The target is a cysteine-rich secretory protein family protein from Corynebacterium.

Target sequence: MAPLATKFIDAPTANATEAQEELHVADADYATSTSAAPSTASTINMDQEILEATNKARAAEGLDPVELNAEMSSDSTTYAQFMSSTKTFEHAEGNFSENIAKSTTKKTAEQLVQDWLDSPGHRANIMDKDVTMMGAGVVHDDNGTHAVQRFF

Starting minibinder: MDEIGAGNEPDDDRRVRINKDLSVRERFRESLEARLAQARRHYEEAIRDGDEEKARAVREVMDFLIAQLRR

The two are predicted to dock like this:
């Protein structure tokens, strides 16, 4: 049933892409002056913010950075939406390590990653030397915050 | 469940679920298949429980995964 998958992919991706393009076009060379870019409007960049916090922690332990993959993030976001919509909180099955989180409050990427780092099992997933890529997704809605981080 | 860690699964699947003999692309595709099987079980549970809202949400996930596997 292609329509449901197409509908889901088009809606979230189109909104995130348009907002991101509009922002980046305006600030292409601002990066050197914007040390204060903790953008709370960057829900479209939550996977990138989670990646940055993750790689900061990995670098502090002497590990290679992981790379972000948009398709893996799309799948992670879909699963976060599933958990929110169904009020389910459980790991997805698959050939990946996974960190998940649920909160009644809105969380920043830095808060999510720090909370995972403070948990030995979740920290072990972040510090795995054998993974090379990451996807992440965060959903904020009336059912709270649901976050997914996966390593491949 | 308002906190990360305390209410989360004690869930370090560590490296048991990562097959290092496969490429990242192969592992991701294999993961889509596993997630589809899991979603099918959730769907059967939702139908058994008469939970129409959950069944609809799971059906959307299943359709998304099927579309990804066709690519």
């Amino acid at each position: 049933m292609a329509p449901l998958a197409t509908k889901f992919i088009d809606a979230p991706t189109a909104n995130a892409t348009e907002a991101q393009e509009e922002l980046h076009v305006a600030d292409a060379d601002y990066a050197t002056s914007t040390s204060a870019a903790p953008s709370t409007a960057s829900t479209i960049n939550m996977d990138q913010e989670i990646l940055e916090a993750t790689n900061k922690a990995r670098a502090a332990e002497g590990l290679d950075p992981v790379e972000l993959n948009a398709e893996m993030s799309s799948d992670s976001t879909t699963y976060a939406q599933f958990m929110s919509s169904t009020k389910t909180f459980e790991h997805a099955e698959g050939n990946f390590s996974e960190n998940i989180a649920k909160s009644t409050t809105k969380k920043t990427a830095e808060q999510l990653v720090q909370d995972w780092l403070d948990s030995p099992g979740h920290r072990a997933n972040i510090m795995d030397k054998d993974v090379t890529m990451m996807g992440a997704g965060v959903v904020h809605d009336d059912n709270g915050t649901h976050a997914v981080q996966r390593f491949f | 469940m308002d906190e990360i860690g305390a209410g989360n699964e004690p869930d370090d699947d560590r490296r048991v679920r990562i097959n290092k003999d496969l490429s990242v692309r192969e592992r991701f595709r294999e993961s889509l298949e596993a997630r589809l099987a899991q979603a099918r079980r959730h769907y059967e549970e939702a139908i058994r429980d008469g939970d129409e809202e959950k069944a609809r949400a799971v059906r959307e996930v299943m359709d998304f995964l099927i579309a990804q596997l066709r690519r």

All structures and effects here are computed, not measured, and come from comparing predicted interfaces.

Step 1 is E9R+R27I. Binder E9, in a loop, has no consistent partner, while R27 on helix 1 rests against target N95. Computed binding goes down, so the start remains the working design. The variant cannot be placed reliably on the target, leaving no contacts to explain why.

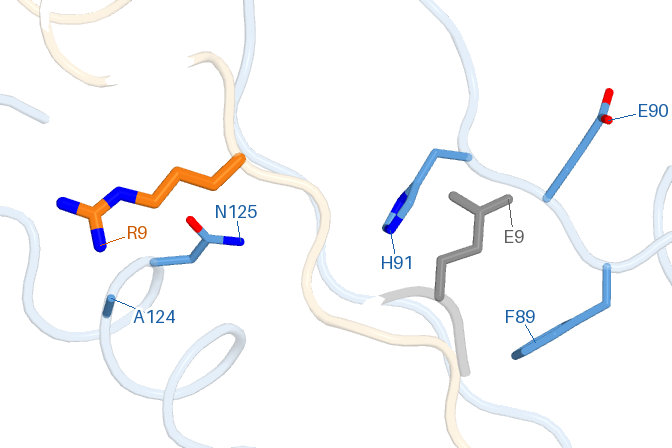
E9R overlaid on the earlier pose near target F89, E90 and H91, with the old side chain gray, the new one orange and target residues blue. Throughout, dashed lines are the polar contacts of just the one model drawn; the description keeps to bonds found in a majority of the models.

Step 2, I4A+R71M, changes both ends of the binder. I4 touches target D115, and R71 forms a salt bridge with target E71. The pair is predicted to impair binding and is dropped. A4 still reaches D115, but M71 finds no partner and helix 1 loses some packing. The missing salt bridge may contribute.

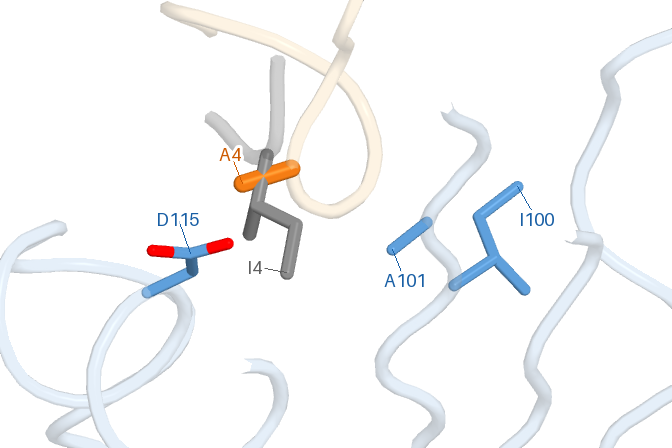
I4A in the variant's pose, with target I100, A101 and D115.

Step 3 puts E60Q+D63R on helix 2, where E60 grazes target L4 and D63 lies against it. Computed binding is about level, and the working design stays. In a shifted pose, Q60 has no partner and R63 pairs with target E22, perhaps an even trade.

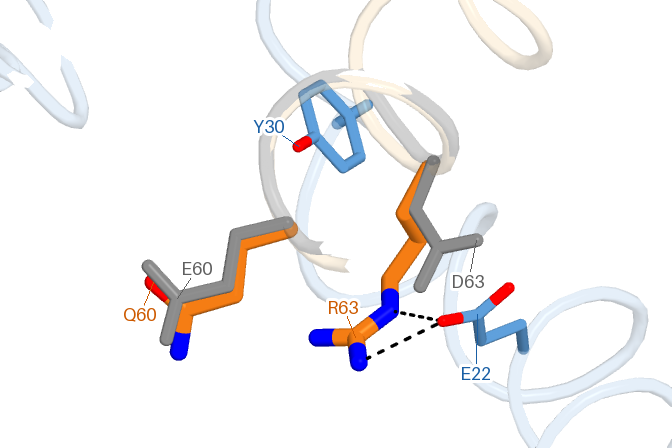
E60Q+D63R in the variant's pose, with target E22 and Y30.

Step 4 is G5D+R35E. Loop residue G5 only brushes target H122. R35 on helix 1 contacts target D75, Y79, A92 and F96, forming a salt bridge with D75 but sitting near the positive target R150. Computed binding goes up sharply, and both mutations are carried forward. E35 now pairs with R150, although it lies near the negative D75. Binder D5, V16 and V61 gain contacts with target F89, F96 and T78, respectively. Complementing R150 plausibly matters more than complementing D75, but the charge reversal is not tested alone.

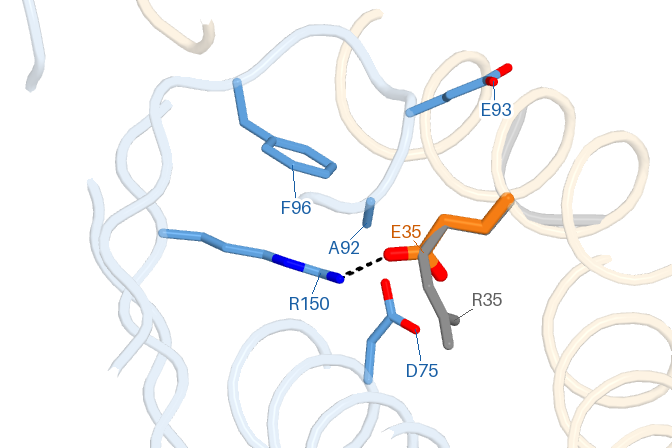
R35E in the variant's pose, with target D75, F96 and R150.

Step 5 tries F28Y+A55S. F28 on helix 1 nestles among target E71, M72, D75 and F152, while A55 on helix 2 has no regular contact. This is a far poorer predicted binder and is discarded. Y28 keeps those neighbours and hydrogen-bonds to D75, but the pose moves and binder V16 leaves target F96. Accommodating the hydroxyl may cost more than its hydrogen bond returns.

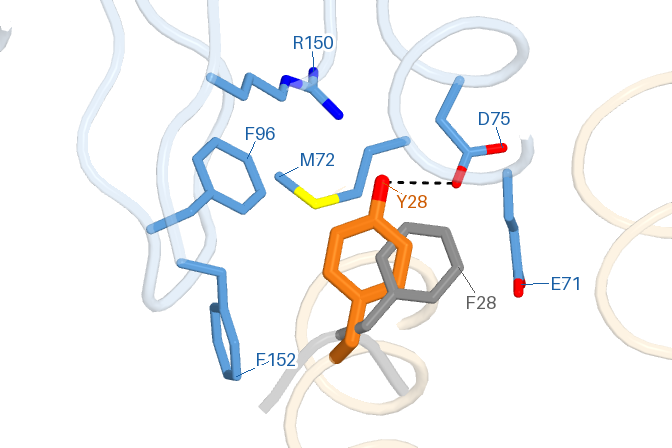
F28Y among target E71, M72, D75 and F152.

Step 6 is I4S+D13H. I4 still touches target D115, and D13, in the binder's strand, has no stable contact. The pair is predicted to improve binding and joins the working design. S4 lets go, while H13 lies against target G121 and H122 and makes a backbone hydrogen bond to target H91. In the shifted pose, binder D12 touches target F89 and pairs backbone to backbone with target I100, though binder R71 loses its salt bridge. Docking the strand probably outweighs the losses.

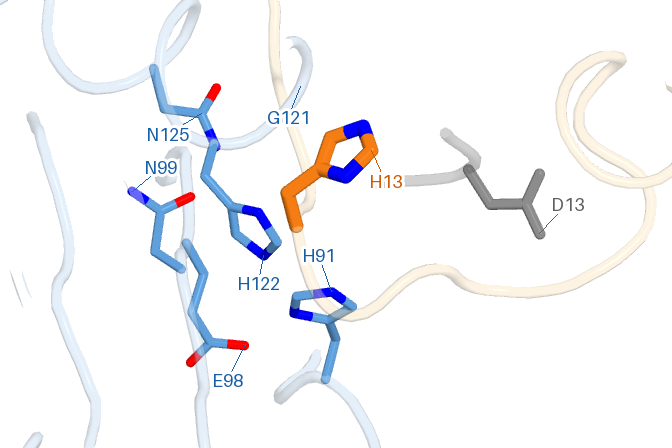
D13H in the variant's pose, with target H91, G121 and H122.

Step 7 brings E3I+V61L. Loop residue E3 has no lasting contact, and V61 on helix 2 touches target T78 and F82. This is computed to be favorable, and both are kept. I3 remains unengaged, L61 contacts only F82, and the bridge from binder R71 to target E71 returns. Leucine may fit the aromatic ring better, though a contribution from E3I cannot be excluded.

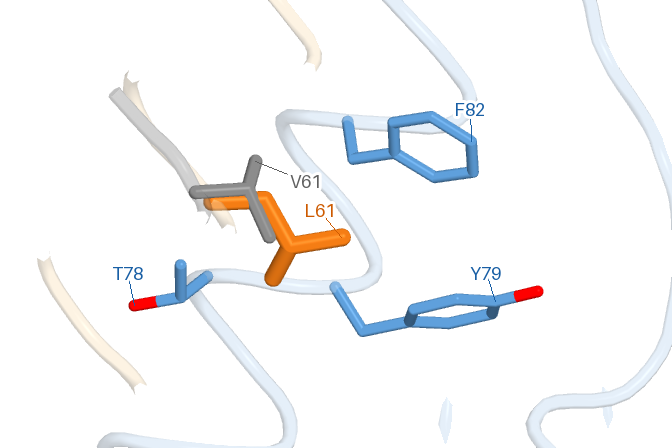
V61L beside target T78, Y79 and F82.

Step 8, F28M+R41K, alters helix 1. F28 now contacts target E71, M72 and F152, and R41 forms a salt bridge with target E93. The change is predicted to be damaging and is not kept. M28 retains only F152, and K41 no longer holds E93. Losing either the ring's broad surface or arginine's reach could account for it.

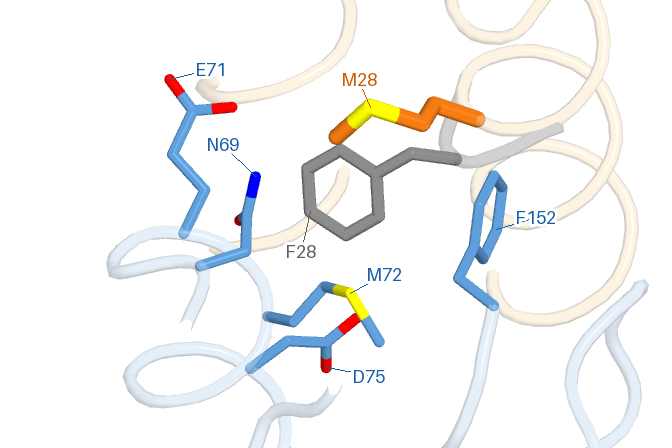
F28M with target E71, M72 and F152.

Step 9 is D11M+F28L. Loop residue D11 has no steady partner, and F28 sits against target E71, M72 and F152. The pair is predicted to be tolerated, with no clear gain, so the working design stands. The pose shifts and L28 keeps only E71, but M11 reaches target A101, D115 and H122, and binder E9 engages target S103 and K107. Gains in the loop may mask a loss at position 28.

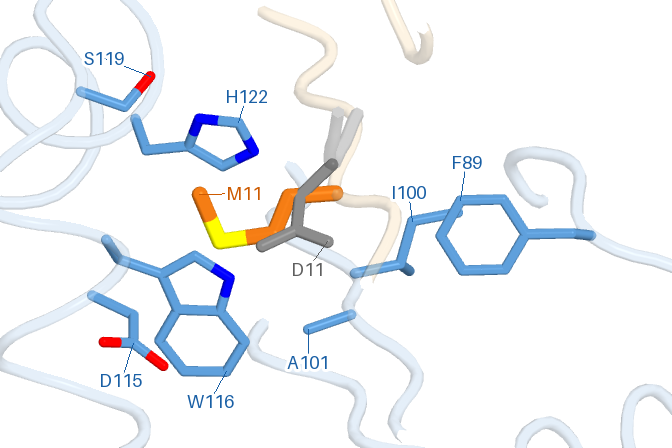
D11M near target A101, D115 and H122.

Step 10 tests I18N+R71Y. In a binder loop, I18 leans on target D130 and V131, while R71 pairs with target E71. Computed binding falls, and neither is retained. Both new residues lack partners, the pose shifts, and binder K20 loses its salt bridge to D130. Polar asparagine probably replaces isoleucine's packing poorly, and removing the charge at 71 may add to the cost.

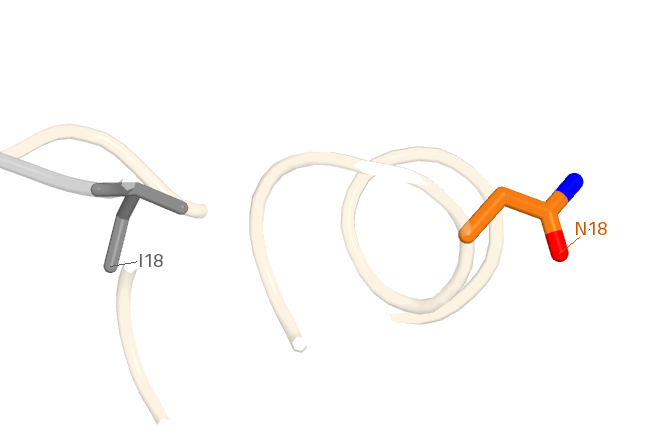
I18N in the variant's pose, with no target residue near enough to draw.

Step 11 is E35D+K54Q. E35 pairs with target R150, touches target F96 and shares a backbone hydrogen bond with target E93. K54 on helix 2 meets target T86. The result is computed to be strongly unfavorable and is set aside. Yet D35 keeps R150 and F96, and Q54 keeps T86. D35 also bonds to the backbone of target E93 and G94, the pose shifts, and binder Q38 loses its bond to target E90. The shorter acid may pull helix 1 out of place, but the contacts hardly explain so large a drop.

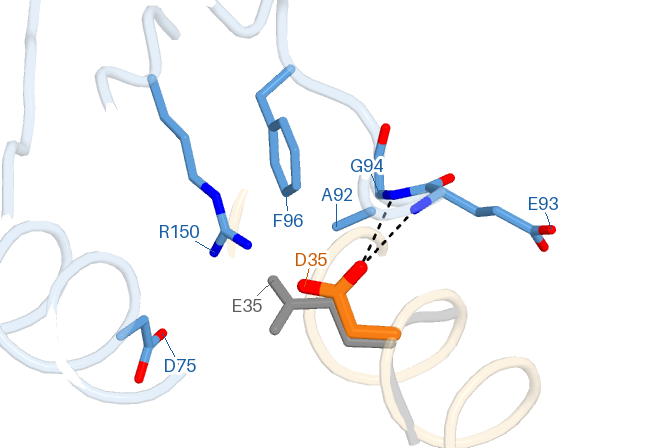
E35D with target E93, G94, F96 and R150.

Step 12 combines F28I+Q68N. F28 lies on target E71, M72 and F152, and Q68 on helix 2 skims E71. The variant is a poorer predicted binder and is dropped. N68 still skims E71, I28 holds only M72, and binder R71 loses its salt bridge, despite some new packing elsewhere. Like methionine and leucine, isoleucine seems unable to span the patch that phenylalanine covers.

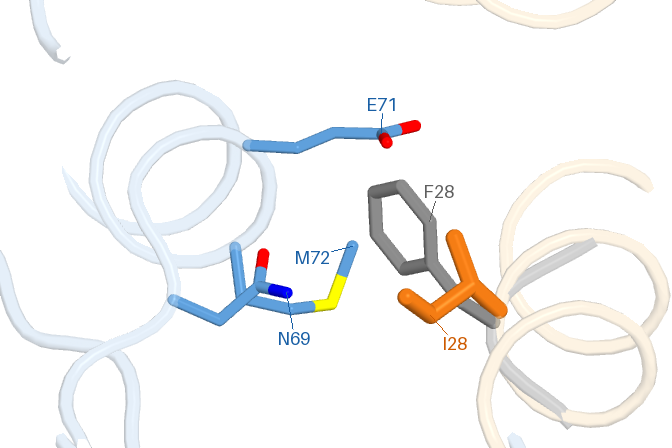
F28I in the variant's pose, with target N69, E71 and M72.

Step 13 is R15L+L61K. Loop residue R15 bonds to the backbone of target A124 and forms a salt bridge with target D128, while L61 rests on target F82. Computed binding goes down steeply, leaving the working design unchanged. The pose moves, L15 makes only glancing contacts, and K61 still touches F82. Leucine cannot replace arginine's polar bonds, and lysine brings a charge to a hydrophobic spot, so both may hurt.

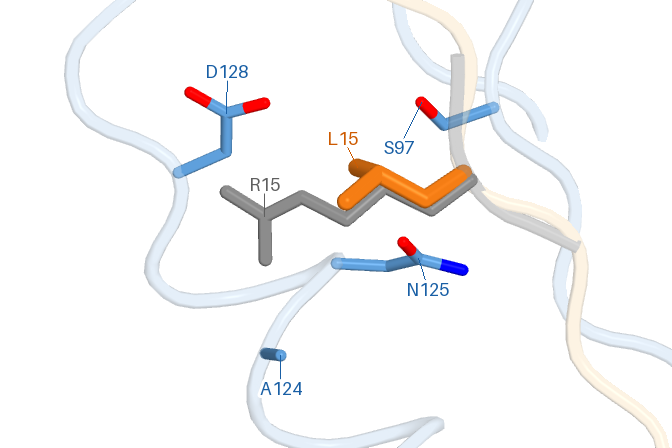
R15L near target S97, A124, N125 and D128.

Step 14 tries D11T+A34L. D11 is unengaged, and A34 on helix 1 touches target E93. Predicted binding hardly changes, and the pair is not adopted. T11 contacts target A101, W116 and H122, L34 moves to target G94, and binder P10 pairs with the backbone of target K102. Binder R27 leaves target N95. Added contacts evidently need not yield a net gain.

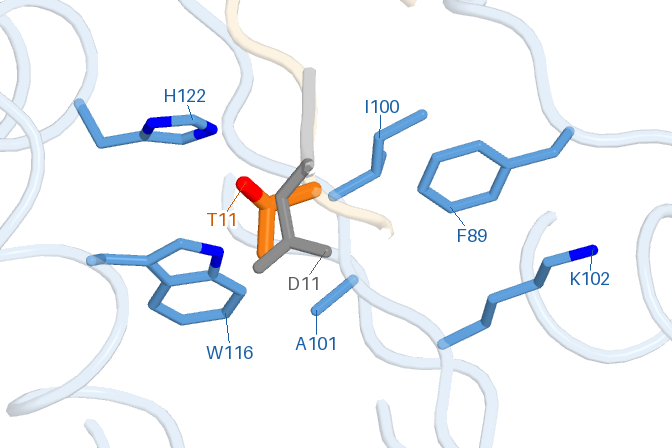
D11T with target A101, K102, W116 and H122.

Step 15 is S31D+K54R. S31 on helix 1 fits against target G94 and F96 and bonds to the backbone of target N95, while K54 touches target T86. This is predicted to impair binding severely and is rejected. Local contacts survive, and R54 adds a hydrogen bond to target T88, but binder I18 and K20 lose their contacts around target D130 and V131. A carboxylate pressed against the target's loop may be costly to bury, although K54R could share the blame.

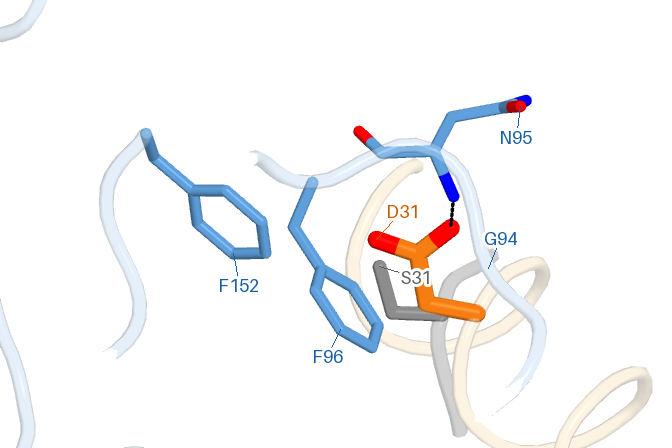
S31D beside target G94, N95 and F96.

Step 16 introduces D12E+Q38L. D12 makes backbone hydrogen bonds with target I100 and H122. Q38 on helix 1 bonds to target E90 and the backbone of target H91 and E93. The pair is predicted to be highly damaging and is discarded. E12 touches only H91, and L38 rests on target A92 and E93 without hydrogen bonds. Losing both the strand pairing and the glutamine's network is the likely cause.

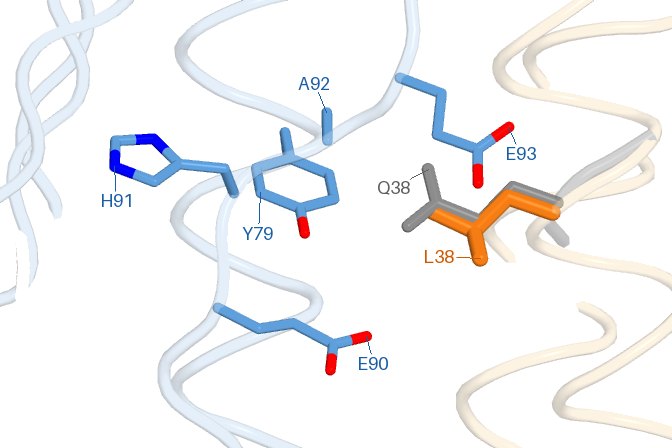
Q38L with target E90, H91, A92 and E93.

Step 17 is E9D+L61I. E9 just grazes target H122, and L61 lies on target F82. Computed binding drops a long way, and neither mutation is kept. D9 has no steady contact, while I61 touches target T78 and F82, as valine did. Beta-branched side chains may suit this helical position less well than leucine, but the contacts do not explain the size of the effect.

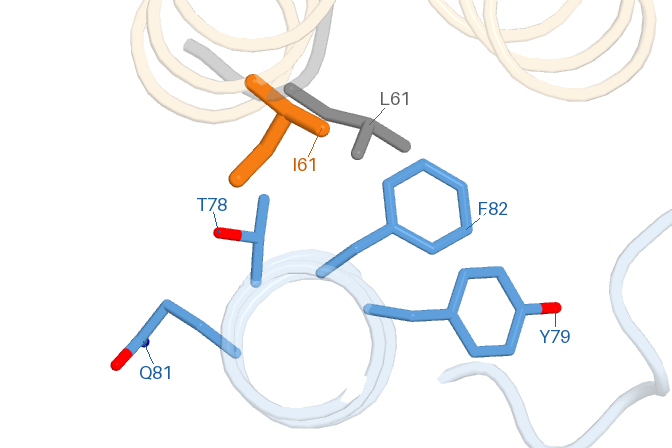
L61I beside target T78, Y79, Q81 and F82.

The best design overall is the working design from step 7, carrying E3I+I4S+G5D+D13H+R35E+V61L. It is a far better predicted binder than the start, with a confidently modelled interface.

Final sequence: MDISDAGNEPDDHRRVRINKDLSVRERFRESLEAELAQARRHYEEAIRDGDEEKARAVRELMDFLIAQLRR

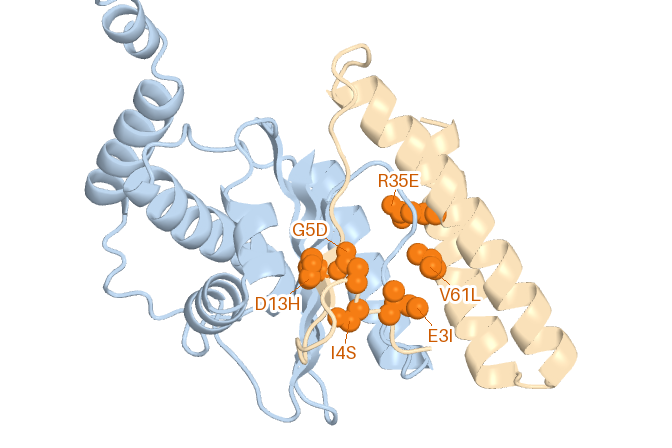
The final complex, with the target pale blue, the binder pale orange and side chains that differ from the start as orange spheres.

Since the mutations come in pairs, preferences at single positions are inferences. On binder helix 1, the predictions favor phenylalanine at 28 to span target E71, M72 and F152, and a small, neutral serine at 31 against target G94 to F96. They also favor glutamate at 35 facing target R150, and glutamine at 38 to hydrogen-bond with the target loop from E90 to E93, supported by binder R41. On helix 2, leucine at 61 is the preferred partner for target F82.

Outside the helices, the predictions favor a binder strand, D12, H13 and R14, docked through backbone hydrogen bonds to target I100, H91 and E98. After it come arginine at 15 for target D128, a hydrophobic residue at 18 for target V131, and lysine at 20 for target D130. Binder R71 supplies a positive partner for target E71.

The changes to avoid, by these predictions, are adding a hydroxyl or removing the ring at binder position 28, putting a charge at 31 or 61, and replacing the polar side chains at 15 or 38 with leucine. Even conservative swaps deserve caution, since E35D, D12E and L61I each appear in a far poorer predicted binder.